Computational redesign of a minibinder against a Clostridia 4Fe-4S binding protein

The most distinctive residue of the site was a phenylalanine on a short target helix, a broad aromatic surface against which much of the starting binder was gathered. The target was a 4Fe-4S binding protein from Clostridia, a kind of protein in which cysteines typically hold iron-sulfur clusters. The binder was a small helical protein of 64 residues. All structures and outcomes described here were computed, not measured, so the rankings reflect predicted interface quality and whether any design truly binds remains unknown.

Target sequence: MAFLIDSDKCIGCGACAFVCLFDVPVPTDENKLKYIIDIKNCLGCGQCEDVCPNNAIFPAPGHKRIAKVFIDQDKCIGCSICARVCVTKAPQGKVREPFTIDQSKCIQCGLCAAKCKHEAIIVEYLD

Starting binder sequence: SRLRRLRRDLRFLIDYFRYHKSPKYSEKMRERVLINLEIVRELIKRGDAEAAERIIKKYKRGAQ

The phenylalanine was the target's Phe18. In the starting model, the binder's Phe17, Tyr25, Met29, Val33, Lys58 and Tyr59 all packed against it. Around this centre, the binder's Asn36 hydrogen-bonded to the backbone of the target's Val19 and packed on its Leu21, while Ile39 covered Leu21 and Thr88. Binder Arg32 reached the target's Gln47. Binder Lys58 and Arg54 both formed salt bridges with the target's Asp23. At the far edge, binder Arg46 lay near the target's Lys89, two like charges close together. This starting binder served as the first template.

The first design combined Tyr25Trp, in a binder loop, with Lys58Arg, on the third helix. With Tyr25Trp/Lys58Arg, predicted binding came out weaker than for the template, which was therefore kept. Trp25 still packed on the target's Phe18, as Tyr25 had. Arg58 kept the salt bridge with the target's Asp23 and the hydrogen bonds to the backbone of Phe18 and Cys20, but lost the one to Ala17. That loss may have contributed, although the two swaps were not separated.

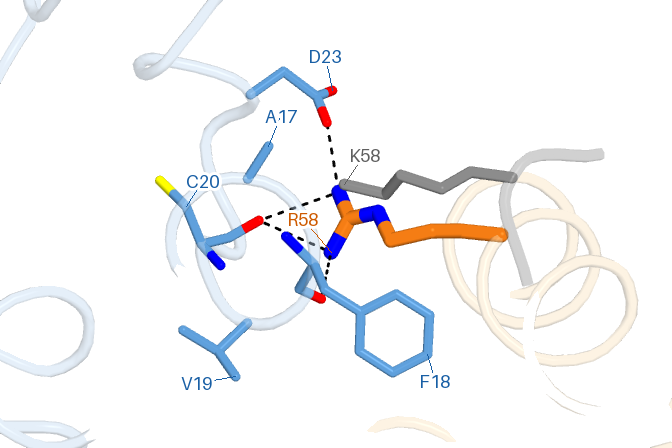
Close-up of the Lys58Arg swap, with the old side chain in gray, the new one in orange and the target's Ala17, Phe18, Val19, Cys20 and Asp23 in blue. Each close-up shows one of several predicted models, with close polar atoms joined by dashes; the discussion ignores those that don't recur across predictions.

The next design carried Leu43Met and Arg46Phe, both on the second helix. Should Leu43Met/Arg46Phe be adopted, the model expected the target to be held more tightly, and both swaps were carried into the template. Leu43 had made no steady contact, whereas Met43 packed on the target's Val87. Arg46 had sat near the target's Lys89, and Phe46 packed on that lysine instead. Removing a like charge probably helped, though the share owed to each swap is unknown.

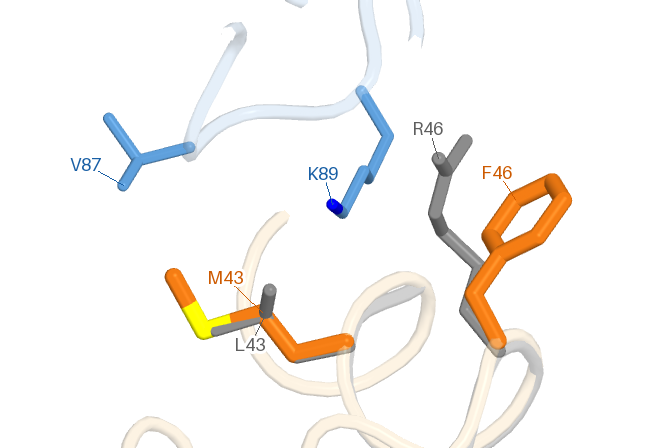
Close-up of Arg46Phe and Leu43Met, with the old binder laid onto the new pose and the target's Val87 and Lys89 drawn.

Phe17Gln, on the first helix, was then joined with Phe46Ile. Summary for Phe17Gln/Phe46Ile: a predicted setback, and the template stood. Phe17 had packed on the target's Phe18, while Gln17 made no steady contact. Ile46 left the target's Lys89 and packed on its Arg84, and binder Glu42 lost its packing on the target's Lys105. A polar glutamine is a plausible poor match for an aromatic neighbour, but the change at 46 may have mattered as well.

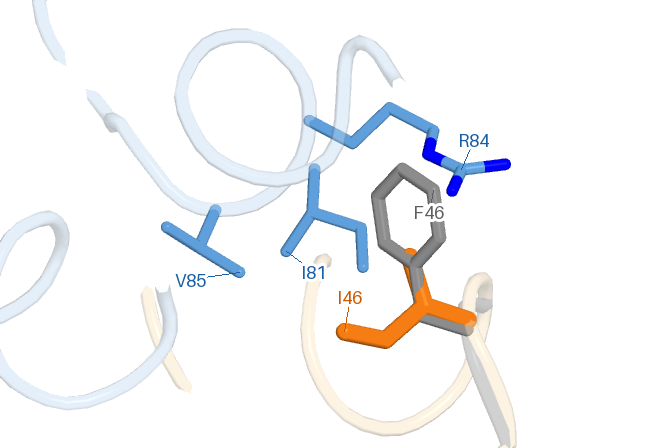
Close-up of the Phe46Ile swap, with the old binder laid onto the new pose and the target's Ile81, Arg84 and Val85 drawn.

Two lysines were changed in the following design, through Lys28Arg and Lys58Glu. The predicted binding of the Lys28Arg/Lys58Glu variant fell far below that of the template, which was retained. In the template, Lys28 only grazed the target's Asp50 and Val51, while Lys58 joined the backbone of Ala17, Phe18 and Cys20 and paired with Asp23. The new complex was not modelled reliably enough for its contacts to be read. Glu58 would bring a negative charge towards the target's Asp23, a likely source of repulsion.

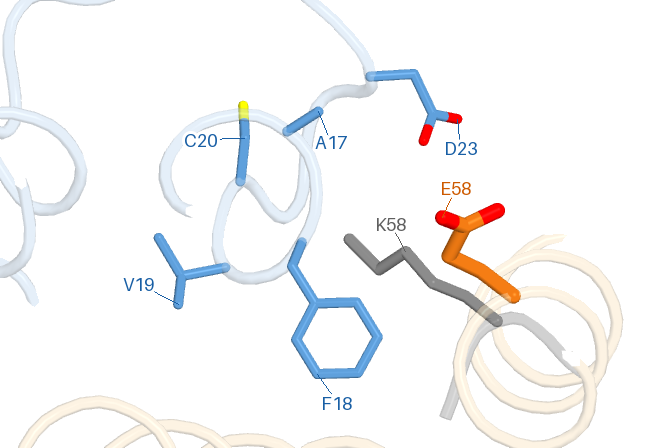
Close-up of the Lys58Glu swap, with the target's Ala17, Phe18, Val19, Cys20 and Asp23 drawn.

The same two positions were altered again, this time as Lys28Leu and Lys58Ser. The interaction made by the Lys28Leu/Lys58Ser variant was predicted to lose a great deal of strength against the template, which did not change. Once more, the placement was too uncertain to list new contacts. Serine is short and uncharged, so it could not have replaced the salt bridge from Lys58 to the target's Asp23. Leu28 also gave up a positive charge near the target's Asp50, and the two effects cannot be told apart.

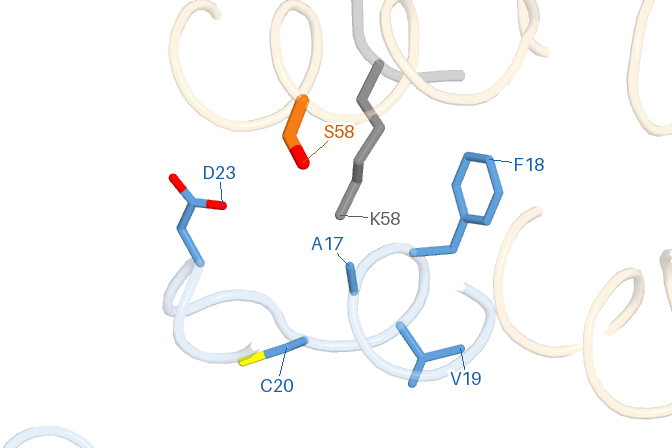
Close-up of the Lys58Ser swap, with the target's Ala17, Phe18, Val19, Cys20 and Asp23 drawn.

Next came Phe17Ala together with Phe46Arg, the latter restoring the original residue at 46. With Phe17Ala/Phe46Arg, predicted binding came out weaker than for the template, and neither swap was kept. Ala17 lost the packing on the target's Phe18, and Arg46 made only slight contact with Lys89. The hydrogen bond from binder Arg32 to the target's Gln47 also disappeared. Alanine is probably too small to replace the aromatic ring, while arginine again put like charges near each other.

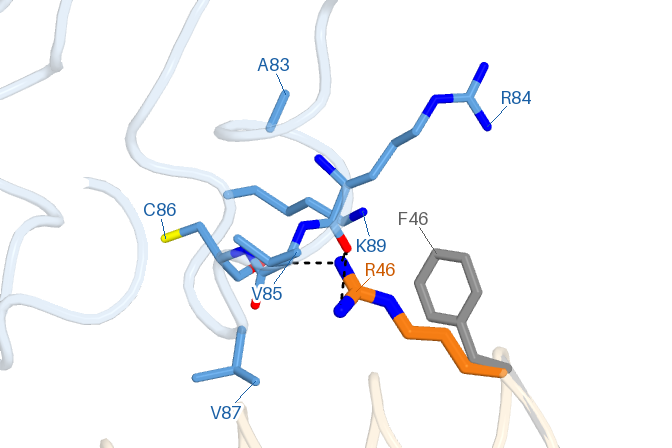
Close-up of the Phe46Arg swap, with the old binder laid onto the new pose and the target's Ala83, Arg84, Val85, Cys86, Val87 and Lys89 drawn.

Position 17 changed again in a design with Phe17Tyr and Ile35Lys. Should Phe17Tyr/Ile35Lys be adopted, the target was predicted to be held more tightly, and both swaps entered the template. Tyr17 kept the packing on the target's Phe18. Position 35 made no steady target contact before or after, and binder Tyr25 lost its packing on Phe18. The listed contacts therefore do not explain the gain.

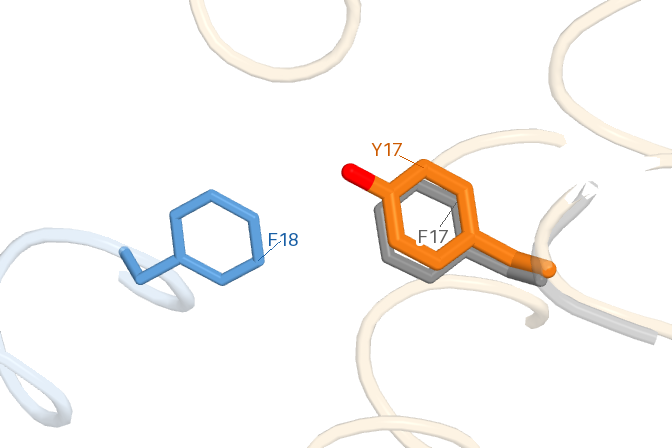
Close-up of the Phe17Tyr swap, with the target's Phe18 drawn.

Asn36Ile and Glu42Gln, both on the second helix, made up the next design. Summary for Asn36Ile/Glu42Gln: a large predicted setback, leaving the template unaltered. Ile36 still packed on the target's Leu21 but lost the hydrogen bond to the backbone of Val19. Gln42 kept its packing on the target's Lys105 but lost the salt bridge with it and the packing on Lys89. Binder Arg32 gained a salt bridge with the target's Asp50, evidently without compensating. Both swaps removed a polar interaction that the new side chain did not restore, which may account for the fall.

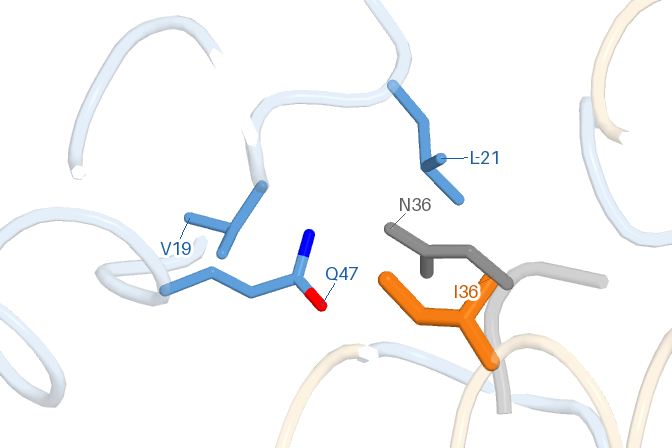
Close-up of the Asn36Ile swap, with the target's Val19, Leu21 and Gln47 drawn.

The design after that paired Arg32Asn with Ile39Glu. The Arg32Asn/Ile39Glu variant was predicted to bind the target far less well than the template, so neither swap was carried forward. Asn32 gained a hydrogen bond to the target's Asp50 and packing on Val51, but lost Arg32's hydrogen bond to Gln47. Glu39 still touched the target's Leu21 but no longer packed on Thr88. A charged side chain against nonpolar Leu21 is a likely part of the problem.

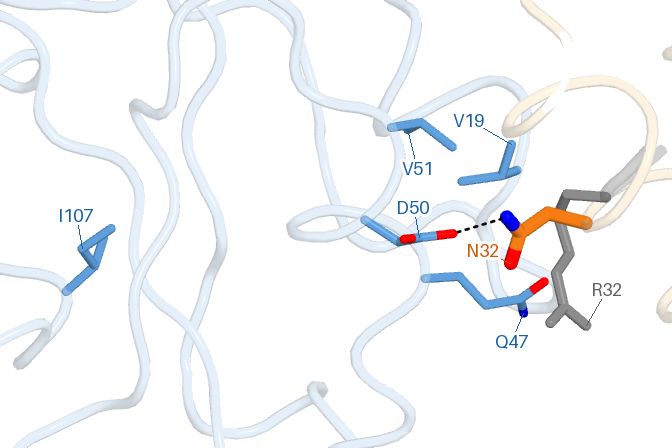
Close-up of the Arg32Asn swap, with the target's Val19, Gln47, Asp50, Val51 and Ile107 drawn.

Ile39Asp was then tried with Asp48Glu, in a binder loop. The interaction made by the Ile39Asp/Asp48Glu variant was predicted to lose much of its strength against the template, which remained in place. Asp39 kept packing on the target's Thr88 but lost Leu21. Glu48 formed a salt bridge with the target's Lys89, which Asp48 had only grazed, while binder Glu42 lost its packing on that lysine. The new salt bridge evidently did not make up for the other changes, among them the loss of a nonpolar side chain at 39.

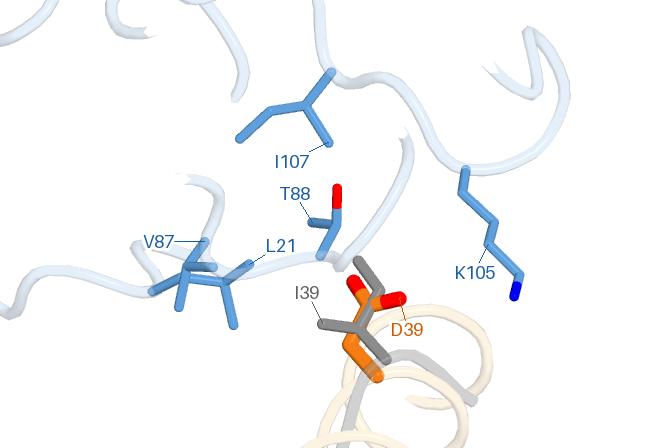
Close-up of the Ile39Asp swap, with the target's Leu21, Val87, Thr88, Lys105 and Ile107 drawn.

Asn36Trp and Phe46Gln came next. With Asn36Trp/Phe46Gln, predicted binding came out stronger than for the template, and both swaps were adopted. Trp36 kept the hydrogen bond to the backbone of the target's Val19 and the packing on Leu21, and added packing on Gln47 and Ile107. Gln46 gave up the packing on Lys89 but hydrogen-bonded to the target's Gln92 and Lys105. Binder Arg32 also packed on Asp50. The larger aromatic surface and the neutral polar side chain each offer a plausible reason, though they were not tested apart.

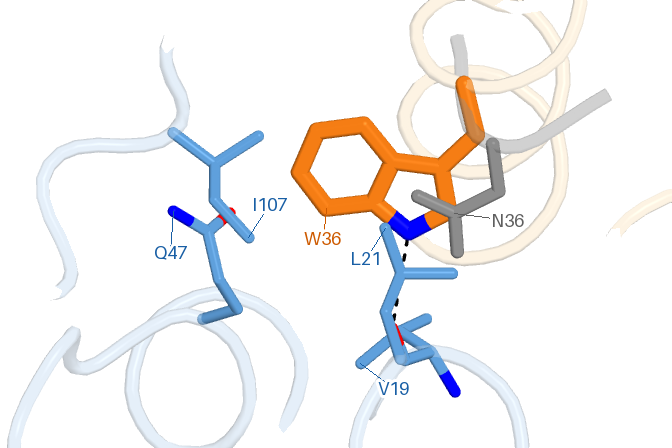
Close-up of the Asn36Trp swap, with the target's Val19, Leu21, Gln47 and Ile107 drawn.

The following design reversed position 36 with Trp36Asn and added Ala51Phe, on the third helix. Should Trp36Asn/Ala51Phe be adopted, the target was predicted to be held more weakly, and the template was kept. Asn36 retained the hydrogen bond to Val19 and the packing on Leu21, but not the contacts with the target's Gln47 and Ile107. Phe51 packed on Leu21 instead of Lys89, and Gln46 lost its hydrogen bond to Lys105. The smaller surface at 36 probably cost something, although Phe51 may have contributed.

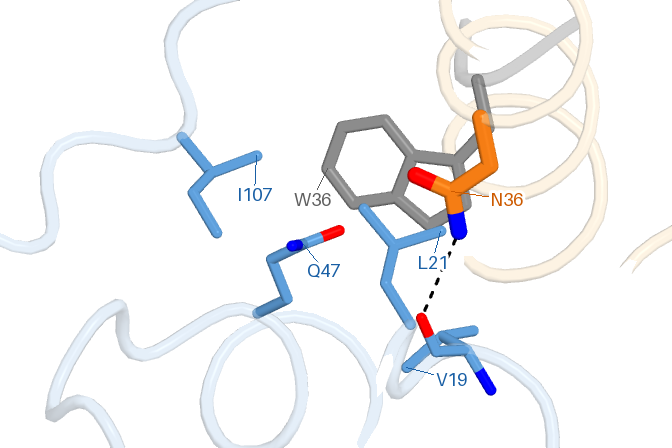
Close-up of the Trp36Asn swap, with the target's Val19, Leu21, Gln47 and Ile107 drawn.

Arg32Gln was next combined with Ile55Thr, on the third helix. Summary for Arg32Gln/Ile55Thr: a large predicted setback, with no change to the template. Gln32 still packed on the target's Val19 and Gln47, but lost the hydrogen bond to Gln47 and the salt bridge with Asp50. Thr55 packed on Leu21, which Ile55 had only brushed. Glutamine carries no charge to pair with Asp50, a probable weakness of this design.

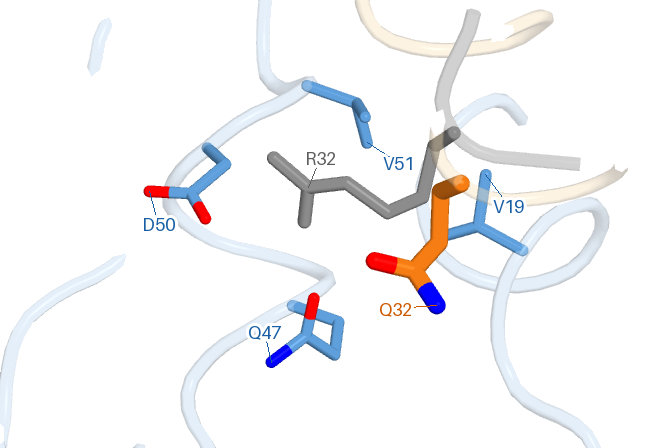
Close-up of the Arg32Gln swap, with the target's Val19, Gln47, Asp50 and Val51 drawn.

Another design joined Pro23Ser, in a binder loop, with Trp36Lys. The predicted binding of the Pro23Ser/Trp36Lys variant fell far short of the template's, and both swaps were dropped. Position 23 made no steady target contact with either residue. Lys36 kept the hydrogen bond to the backbone of Val19, packed on Leu21 and hydrogen-bonded to Gln47, but lost the target's Ile107. Binder Arg32 lost its own hydrogen bond to Gln47 and lay near the target's Arg65, a like charge. Lysine could not supply tryptophan's aromatic surface, which may explain part of the loss.

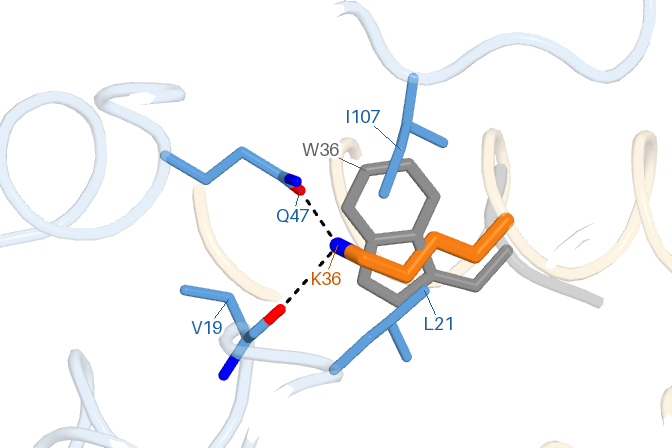
Close-up of the Trp36Lys swap, with the target's Val19, Leu21, Gln47 and Ile107 drawn.

Trp36Asn returned in a design that also carried Lys58Phe. The interaction made by the Trp36Asn/Lys58Phe variant was predicted to lose much of its strength against the template, which again stood. Lys58 had hydrogen-bonded to the backbone of the target's Ala17, packed on Phe18 and paired with Asp23. The new side chains could not be placed with confidence. Phenylalanine cannot form a salt bridge with Asp23, which probably hurt, but the change at 36 was present too.

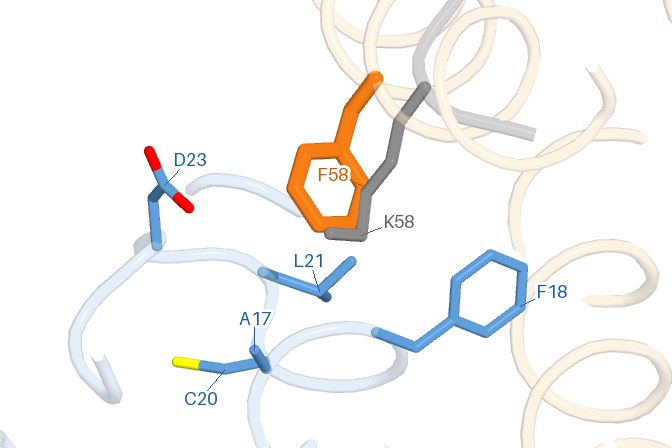
Close-up of the Lys58Phe swap, with the target's Ala17, Phe18, Cys20, Leu21 and Asp23 drawn.

Ala51Asp and Ile55Val, both on the third helix, were then combined. With Ala51Asp/Ile55Val, predicted binding came out weaker than for the template, and neither swap was retained. Asp51 formed a salt bridge with the target's Lys89, where Ala51 had only packed. Meanwhile, Gln46 lost its hydrogen bond to Lys105 and Asp48 its salt bridge with the same residue. Val55 grazed Leu21 but no longer Val87. The new charge pair may simply have come at the expense of existing ones.

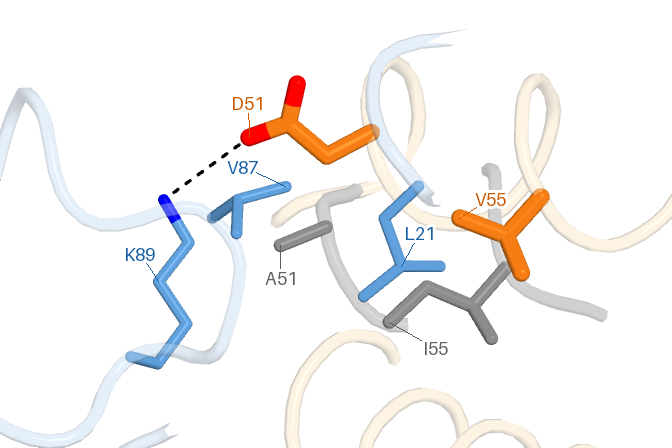
Close-up of Ala51Asp and Ile55Val, with the target's Leu21, Val87 and Lys89 drawn.

The overall best design was thus the template carrying Phe17Tyr, Ile35Lys, Asn36Trp, Leu43Met and Arg46Gln relative to the start. It was predicted to be far better than the starting binder, and its interface was modelled with confidence.

Final binder sequence: SRLRRLRRDLRFLIDYYRYHKSPKYSEKMRERVLKWLEIVREMIKQGDAEAAERIIKKYKRGAQ

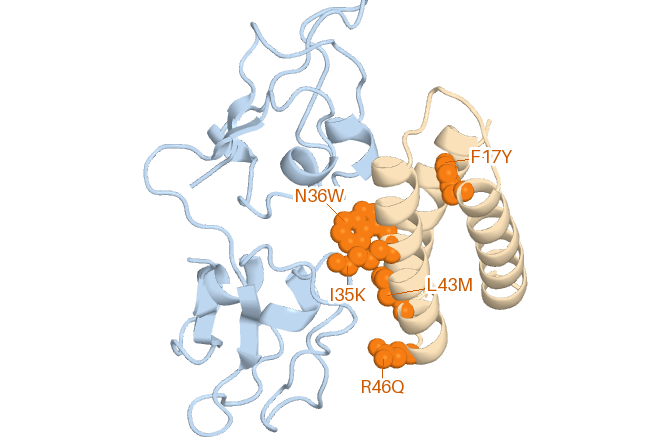
The whole final complex, with the target in pale blue, the binder in pale orange and the side chains that differ from the start as orange spheres.

Taken together, the predictions favored a binder that surrounds the target's Phe18 with nonpolar and aromatic side chains. Position 17 kept its contact there as phenylalanine or tyrosine and lost it as glutamine or alanine, although position 46 also changed in both weaker designs. Met29, Val33 and Tyr59 packed on Phe18 too, but were never varied. Lysine was favored at 58, beside the target's Asp23. Glutamate, serine and phenylalanine there all accompanied large predicted losses, and arginine a smaller one, always with a second swap present.

Position 36 appeared to need both a hydrogen bond to the backbone of Val19 and a broad surface over Leu21, Gln47 and Ile107. Tryptophan supplied both, whereas isoleucine lacked the bond, and asparagine and lysine lacked the full surface. Arginine was favored at 32, near the target's Gln47 and Asp50, and a nonpolar isoleucine at 39, where both acids fared badly in combined designs.

The edge formed by the target's Lys89 and Lys105 called for different chemistry. Positive charge at 46 was best avoided, and neutral glutamine was part of the best design. The acids Glu42 and Asp48 suited these lysines, but adding another at 51 did not help in the one design that tried it. The predictions therefore favored keeping the established charge pairs over adding new ones that disturb them. Because every design changed two positions at once, these preferences remain inferences, best tested by single swaps and then by experiment.